Researcher: What makes this site hard for an antibody? The target is a helix-turn-helix protein from the Terrabacteria group, and its helices offer a greasy groove with acidic residues along one edge and basic ones along another.

Modeller: That mix is the problem. The groove rewards nonpolar side chains that fill it, while the rim rewards charge only where the sign is opposite. Structures and outcomes here are all computed; no change in binding has been measured.

Researcher: Here are the sequences, numbered sequentially along each chain. Residues labelled heavy or light are the binder's; the rest are the target's.

Target: MNWKEAKKIIASDPEVAQALKENEVEYKIIMQVLNARLEKKMTQKDLAVLANTQQANIARLESGKSNPSVNFLSKVAKGLGKKLEIRFV

Starting antibody, heavy and light: VH: EVQLVESGGGLVQPGGSLRLSCVASGLTLSAYAMSWVRQAPGKGLEWVSAISGVVGITYYSDSVKGRFTISRDSSMNTLYLQMDSLRVEDTAVYFCARDIIPSPLRLFVPHGQLDYWGQGTLVTVSS VL: QSVVTQPPSVSAAPGQKVTISCSGGSFNIGGSDVSWYQQLPGTAPKLLIYDNNKRPSGIPDRFSGSKSGTSATLDITGLQTGDEADYYCGTYDLSLDGGVFGGGTKLTVL

The predicted pose of the binder on its target:
């Protein structure tokens, strides 16, 4: 599911839409990690091993419970076989 | 006002099938993680299955994997539980429940914190 | 036995305090948030506590929750006869990849 499709579902519910307004960057990051992990058919544990971290850290990232460091996101990107790119637009 | 209304319970023989429905009002069902929870007569609560909000990732307890299928229909705002190969031990009241949305995000992963529950529908598996 | 355990029953007199415990492990209570539910006879469960210690709107502050390590507690003060119910803790188990409930605690107000 792409971000445009996800935003349409989110926008259709007032309480969920309010969470989007407050947390859009976090939603985008979580959605990208989740989609990449699922595309590769990895569990959270599989990704944790490849990113050299604990499963609980992947779970907290994907649930929105953490404020991840750039270093942690870089480790997760490497575990996914991807490059981390940050743009200021 | 949020409401969840289950239906589709009844008497079925072992090995039979049944489909439960949970019609939601006052919320967009596909935006939330949703769960089925059951309670056998005189017993405690047992989590059965969940579907995550937005992406729709499905989760099952080991007791029902391969036999039960959770699904949703966004156009009907309805959650389903297809129950196949039913056993006597599946006899229970089945509740549908919504996962809570605290700030920040729980849209993509169920957290098992259930703030609205339906009234339940009884499934009896007996020969 | 459930991976998360509760005492089967607790009791206290009206006006007193009771504490209900919920014990688990690092993949459930230790790694995930805890919620508490009240179930009055013949009714659906009702959420009392979420995110370990937060109350939904309409739940009085005499209900409070806490979590330390792999254990959680529900405290109920100023007990009323209407508090007689079954109480469940719930959480997510990262290893089972699903929700779990404690076995439930029957509260009797004598």

Researcher: The start is our first reference. In H3, heavy F108 lies against Y27, I30, M31 and L34. What does the mutation heavy F108→T do?

Modeller: It underperforms in silico, so the reference stays. The phenylalanine covers four groove residues, whereas the model can't place the threonine with any confidence. The likely reason is size and polarity: threonine is too small and too polar to replace an aromatic ring here.

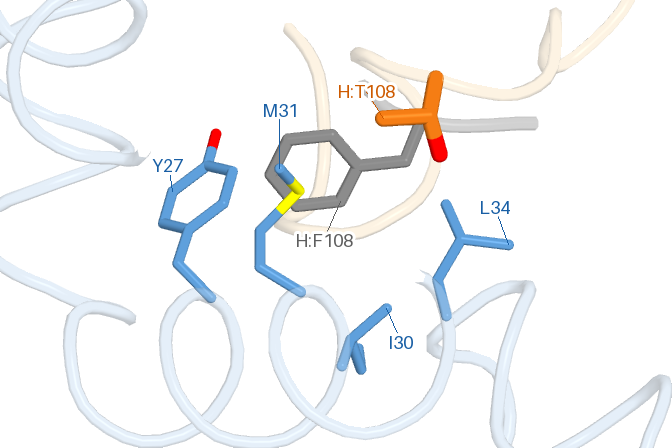
Heavy F108→T near target residues Y27, I30, M31 and L34, with the old side chain gray, the new one orange and the target blue. Here and below, any dashes link polar atoms that lie close in one sampled model; the text counts only contacts that most of the models share.

Researcher: Next, light F27→Y in L1, which adds a hydroxyl to a ring with no lasting contact to the target.

Modeller: This is predicted to be neutral, and the reference is kept. Neither ring settles against the target, which probably explains the lack of effect. The one new contact is elsewhere, between heavy R106 and S63.

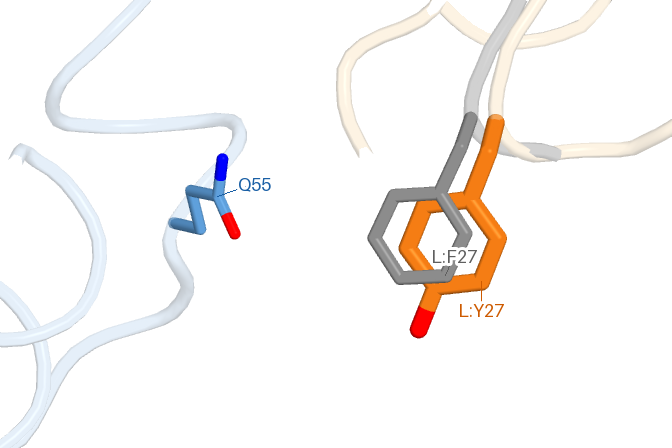
Light F27→Y, with target residue Q55.

Researcher: Heavy A31, in H1, sits against V16. What about heavy A31→K?

Modeller: It is predicted to be damaging, and the reference doesn't change. Alanine's small contact with V16 goes, and the lysine has no reliable position in the model. A long, charged side chain probably suits this small nonpolar spot poorly, even with D13 and E15 nearby.

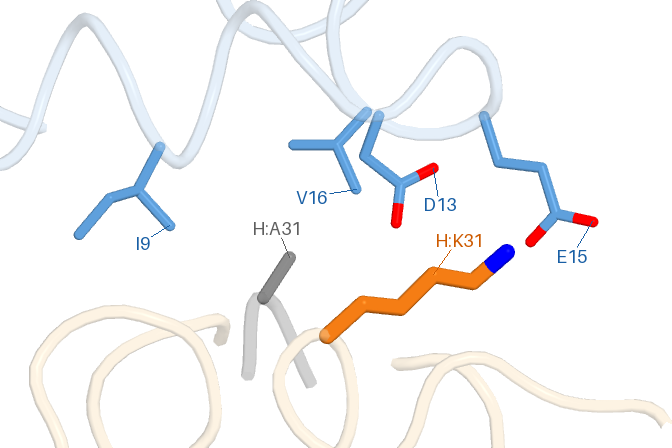
Heavy A31→K, with target residues I9, D13, E15 and V16.

Researcher: Now a variant with three mutations: heavy L27→W in H1, plus heavy S103→A and heavy L105→H in H3. Only L105 has substantial contacts, with N23, E26, Y27, I30 and G64.

Modeller: Together they are predicted to be tolerated, with no real change, so the reference stands. H105 keeps G64 and picks up K65, but leaves the other four. W27 only grazes D13, as leucine did, and position 103 has no firm contact either way. Light L94 also loses A59. Why so much lost contact costs nothing isn't clear from the model.

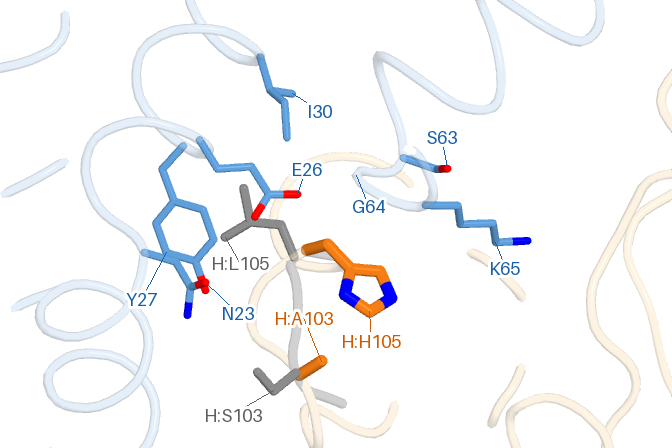
Heavy L105→H and S103→A, with target residues N23, E26, Y27, I30, S63, G64 and K65.

Researcher: Staying in H3, the next variant joins heavy I100→F, R106→V and L107→P. I100 has no firm contact, R106 sits near K65, and L107 touches I10, V16 and Y27.

Modeller: This one strongly outperforms the reference in silico and replaces it. V106 now lies against I30, S63 and G64. P107 keeps only Y27, though heavy F108 reaches I10, and the backbone of heavy L105 hydrogen-bonds to Y27. F100 still has no firm contact. Removing a positive charge from beside K65 probably helps, but the three mutations came together, so none can claim the gain.

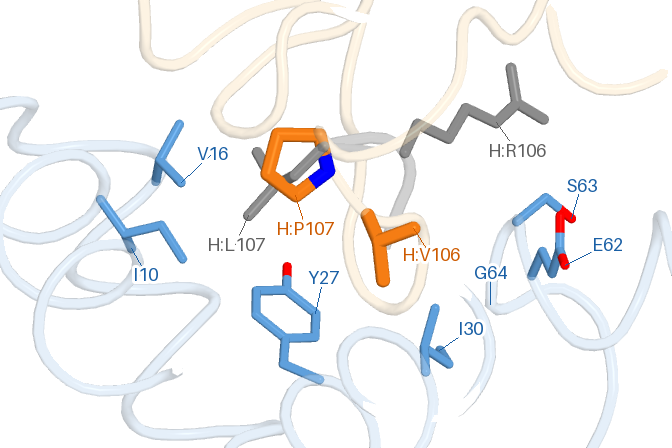
Heavy R106→V and L107→P, with target residues I10, V16, Y27, I30, E62, S63 and G64.

Researcher: On that new reference, try heavy I57→L in H2 with heavy L105→P and P107→I in H3. I57 touches L34 and L38.

Modeller: The set is predicted to be neutral and isn't carried forward. L57 holds the same two leucines. P105 keeps the backbone hydrogen bond to Y27 and adds A19, while I107 regains I10 and V16 alongside Y27. Against that, heavy V106 gives up I30 for K65. These are swaps among nonpolar side chains, which may be why little changes overall.

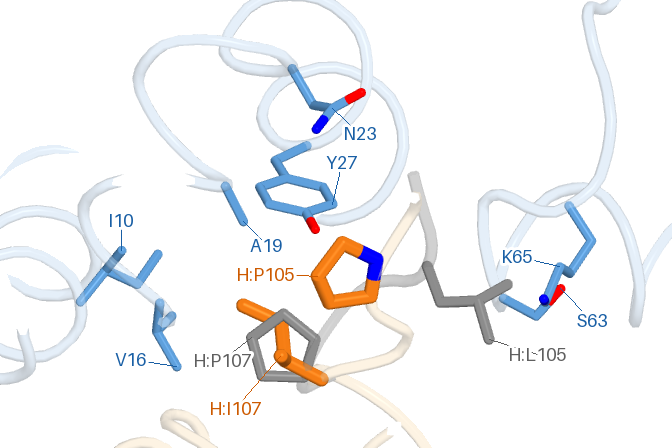
Heavy L105→P and P107→I, with target residues I10, V16, A19, N23, Y27, S63 and K65.

Researcher: Another trio: heavy S30→N in H1, heavy V55→L in H2 and light G31→F in L1. S30 brushes I9, V55 touches M31, and G31 only grazes R60.

Modeller: The trio is predicted to be beneficial, a plain gain, and becomes the reference. L55 reaches M1 and L34 as well as M31. Light F31 now covers A56, A59 and R60, while N30 still just brushes I9. Larger nonpolar side chains plausibly bury more of the surface at both sites, though the shares of L55 and F31 can't be separated.

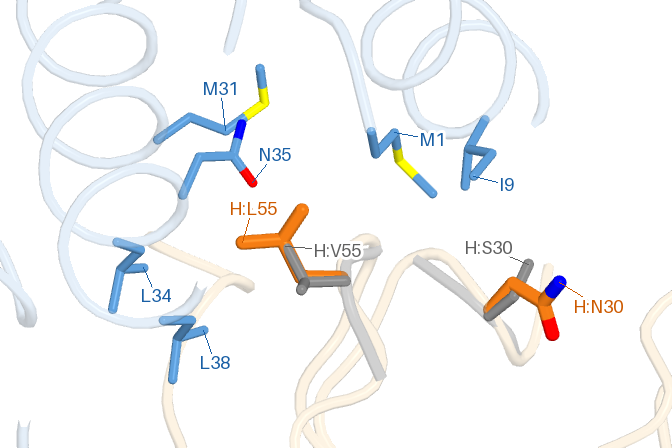
Heavy V55→L and S30→N, with target residues M1, I9, M31, L34, N35 and L38.

Researcher: Heavy Y32, in H1, hydrogen-bonds to D13 and leans on D13 and V16. What does heavy Y32→R do by itself?

Modeller: It outperforms the reference in silico, again plainly, and takes its place. R32 forms salt bridges with both D13 and E15 and keeps V16. A positive charge between two acids is the natural explanation, and here a single mutation carries the result. Some contacts shift too: heavy S103 gains a hydrogen bond to E22, while heavy T28 loses D13.

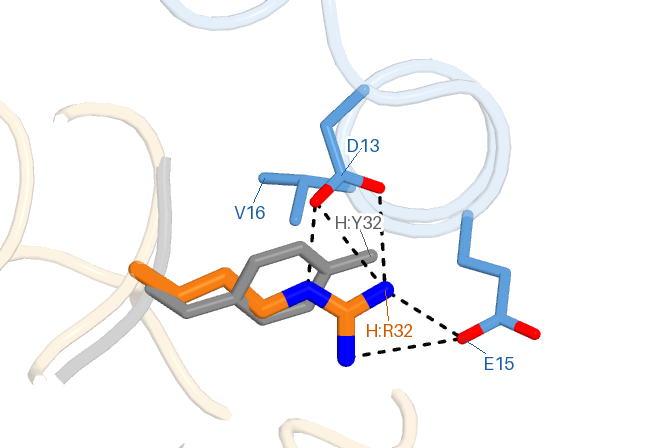
Heavy Y32→R, with target residues D13, E15 and V16.

Researcher: Heavy F100, which arrived with the H3 trio, only skims E15. Does heavy F100→L matter?

Modeller: It is predicted to be neutral, so F100 stays in the reference. Leucine loses even that slight touch, and heavy A31 gains I9. With so little contact at stake, a small effect makes sense. It also suggests that the aromatic ring at 100 isn't essential.

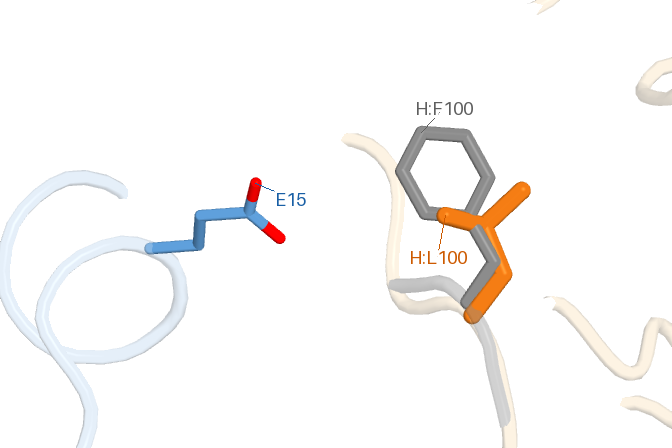
Heavy F100→L, with target residue E15.

Researcher: Next, heavy P104→H and P107→L in H3 with light L94→Y in L3. P104 skims N23, Y27 and G64; P107 touches I10, V16 and Y27; L94 rests on Q55 and A56.

Modeller: Together they are expected to hurt badly, and the reference holds. Yet Y94 looks well placed: it adds A59, and its backbone hydrogen-bonds to Q55. Elsewhere, L107 loses Y27, H104 skims only G64, and heavy T28 loses its contacts with S12, including a hydrogen bond. Those losses seem modest for so large a drop, so the contacts don't fully explain it or single out a culprit.

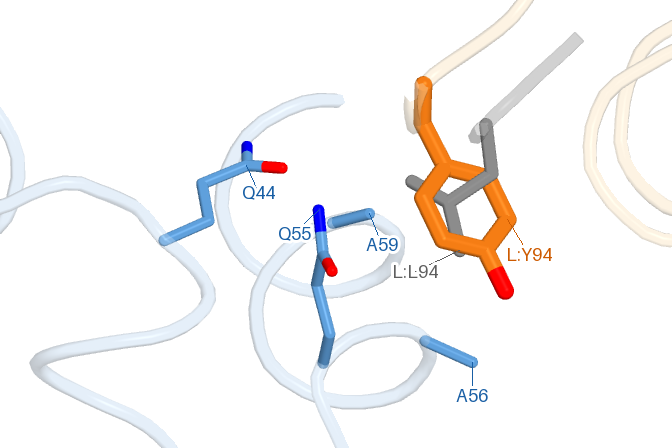
Light L94→Y, with target residues Q44, Q55, A56 and A59.

Researcher: What if three positions return to their starting residues: heavy R32→Y, heavy V106→R and light F31→G?

Modeller: The variant is predicted to be deleterious by a wide margin, and the reference is unchanged. Y32 keeps a hydrogen bond to D13 but loses both salt bridges. G31 gives up A56, A59 and R60. R106 does find a salt bridge with E26 and a hydrogen bond to the backbone of G64, but loses Y27 and I30. The likeliest reading is that new polar contacts don't repay the lost charge pairing and nonpolar cover, though the shares can't be divided.

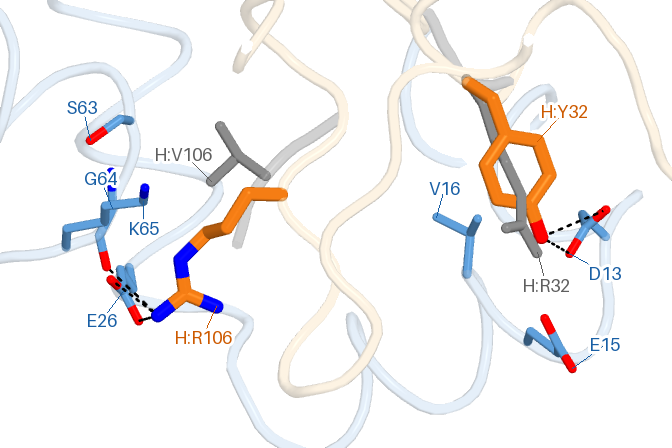
Heavy V106→R and R32→Y, with target residues D13, E15, V16, E26, S63, G64 and K65.

Researcher: Now heavy L55→H in H2, heavy P107→I in H3 and light D51→G in L2. L55 covers M1, M31 and L34, while D51 has no firm contact.

Modeller: This variant falls far below the reference in silico and is set aside. H55 keeps M31 and L34, adds L38 and hydrogen-bonds to N35, but loses M1. I107 loses Y27, and G51 touches nothing, as before. Histidine's polarity may fit poorly among these nonpolar residues. Still, the mutations aren't separated, and I107 was tolerated in other company.

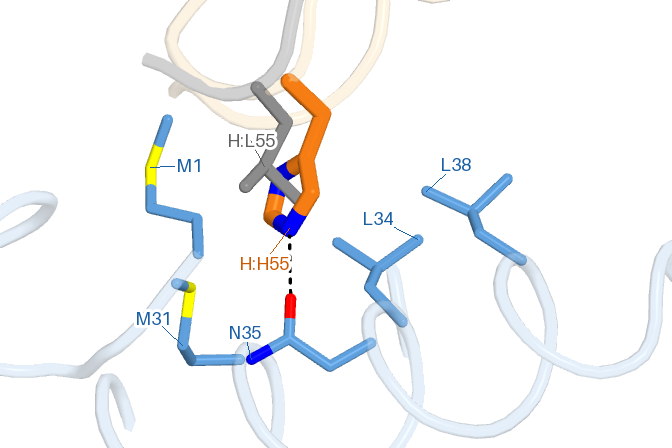
Heavy L55→H, with target residues M1, M31, L34, N35 and L38.

Researcher: And heavy P107→D with heavy F108→L and light F31→K? F108 now touches I10, Y27, M31 and L34.

Modeller: The combination is expected to hurt severely, and the reference remains. None of the three new side chains can be placed with confidence, so the model offers no replacement contacts to weigh. On charge alone, aspartate is a poor match for I10 and V16, and lysine for R60. How much each mutation costs is unknown.

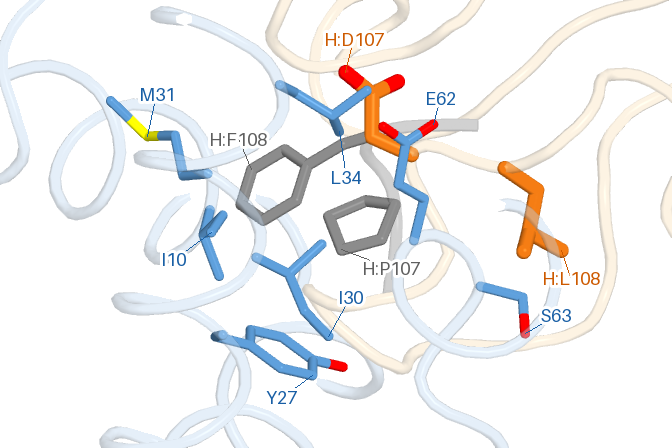
Heavy F108→L and P107→D laid onto the earlier design's pose, with target residues I10, Y27, I30, M31, L34, E62 and S63.

Researcher: Next, heavy R32→L in H1, heavy V54→P in H2 and heavy L105→P in H3. V54 touches M1, A6, I9 and I10; L105 touches K65, and its backbone hydrogen-bonds to Y27.

Modeller: It underperforms in silico, and the reference stays. L32 keeps V16 but can't pair with D13 or E15. P54 holds all four of valine's neighbours, and P105 keeps the backbone hydrogen bond while losing K65. The missing positive charge is the clearest suspect, but not an isolated one.

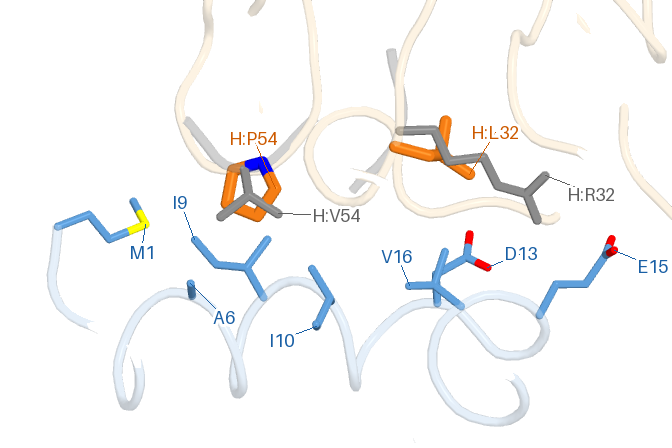
Heavy V54→P and R32→L, with target residues M1, A6, I9, I10, D13, E15 and V16.

Researcher: Finally for position 105, heavy L105→F alone.

Modeller: That is predicted to be damaging, so leucine is retained. F105 keeps both the K65 contact and the backbone hydrogen bond to Y27, and heavy V109 even gains E62. The contacts don't explain the loss.

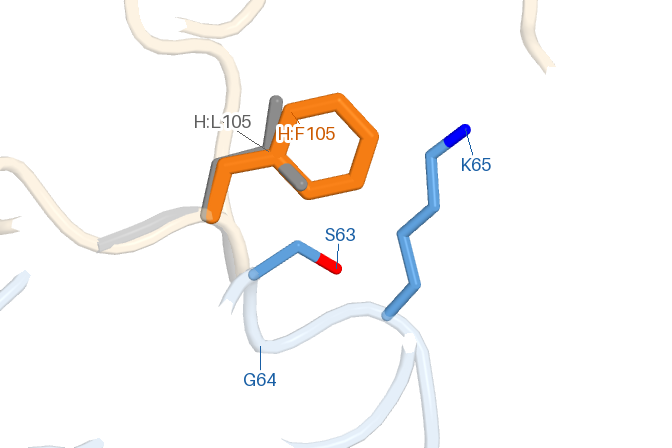
Heavy L105→F, with target residues S63, G64 and K65.

Researcher: Which design is the overall best?

Modeller: The one carrying heavy S30→N, Y32→R, V55→L, I100→F, R106→V and L107→P, with light G31→F. It is predicted to bind far better than the start, though whether it binds at all is unknown.

Best design, heavy and light: VH: EVQLVESGGGLVQPGGSLRLSCVASGLTLNARAMSWVRQAPGKGLEWVSAISGVLGITYYSDSVKGRFTISRDSSMNTLYLQMDSLRVEDTAVYFCARDFIPSPLVPFVPHGQLDYWGQGTLVTVSS VL: QSVVTQPPSVSAAPGQKVTISCSGGSFNIGFSDVSWYQQLPGTAPKLLIYDNNKRPSGIPDRFSGSKSGTSATLDITGLQTGDEADYYCGTYDLSLDGGVFGGGTKLTVL

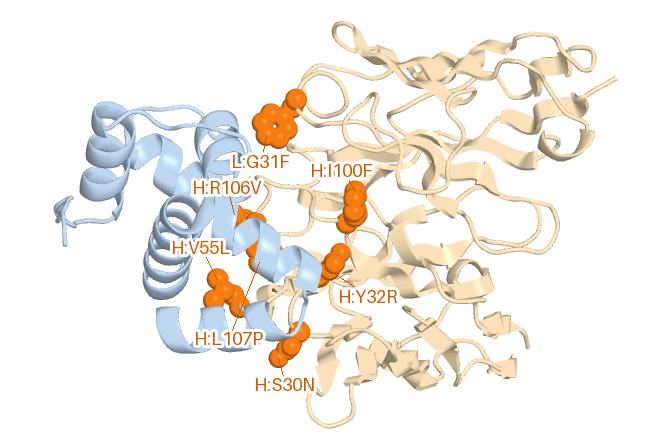
The whole complex, with the target pale blue, the binder pale orange and the side chains that differ from the start as orange spheres.

Researcher: So what does this target want from a binder?

Modeller: The predictions favor a nonpolar core with charge at one chosen point. Heavy F108 is central, filling the groove formed by I10, Y27, M31 and L34. Threonine alone is predicted to hurt there, and leucine appears only in a poor combination. Beside it, heavy 106 favors valine over arginine, and heavy 55 favors leucine over valine or histidine, though those comparisons all come from grouped mutations. Heavy V54 adds nonpolar cover over M1, A6, I9 and I10.

The charge belongs at heavy 32, where arginine meets D13 and E15. Its gain over tyrosine is the clearest single lesson. Next to it, heavy 31 should stay small, since lysine is predicted to hurt.

Researcher: And the less certain positions?

Modeller: Heavy 107 is best kept nonpolar. Proline is in the best design, isoleucine has mixed results in different company, and aspartate appears only in a very poor set. Heavy 105 favors leucine over phenylalanine, for reasons the contacts don't show. On the light chain, phenylalanine at 31 covers A56, A59 and R60, and both glycine and lysine there belong to poor combinations. L94 is worth keeping, although tyrosine was never tested alone. Heavy 100 and light 27 look permissive.

What to avoid is polar or charged side chains facing the groove, and positive charge beside K65 or R60. A new hydrogen bond or salt bridge isn't enough by itself: two of the poorest variants gained one while giving up nonpolar contact.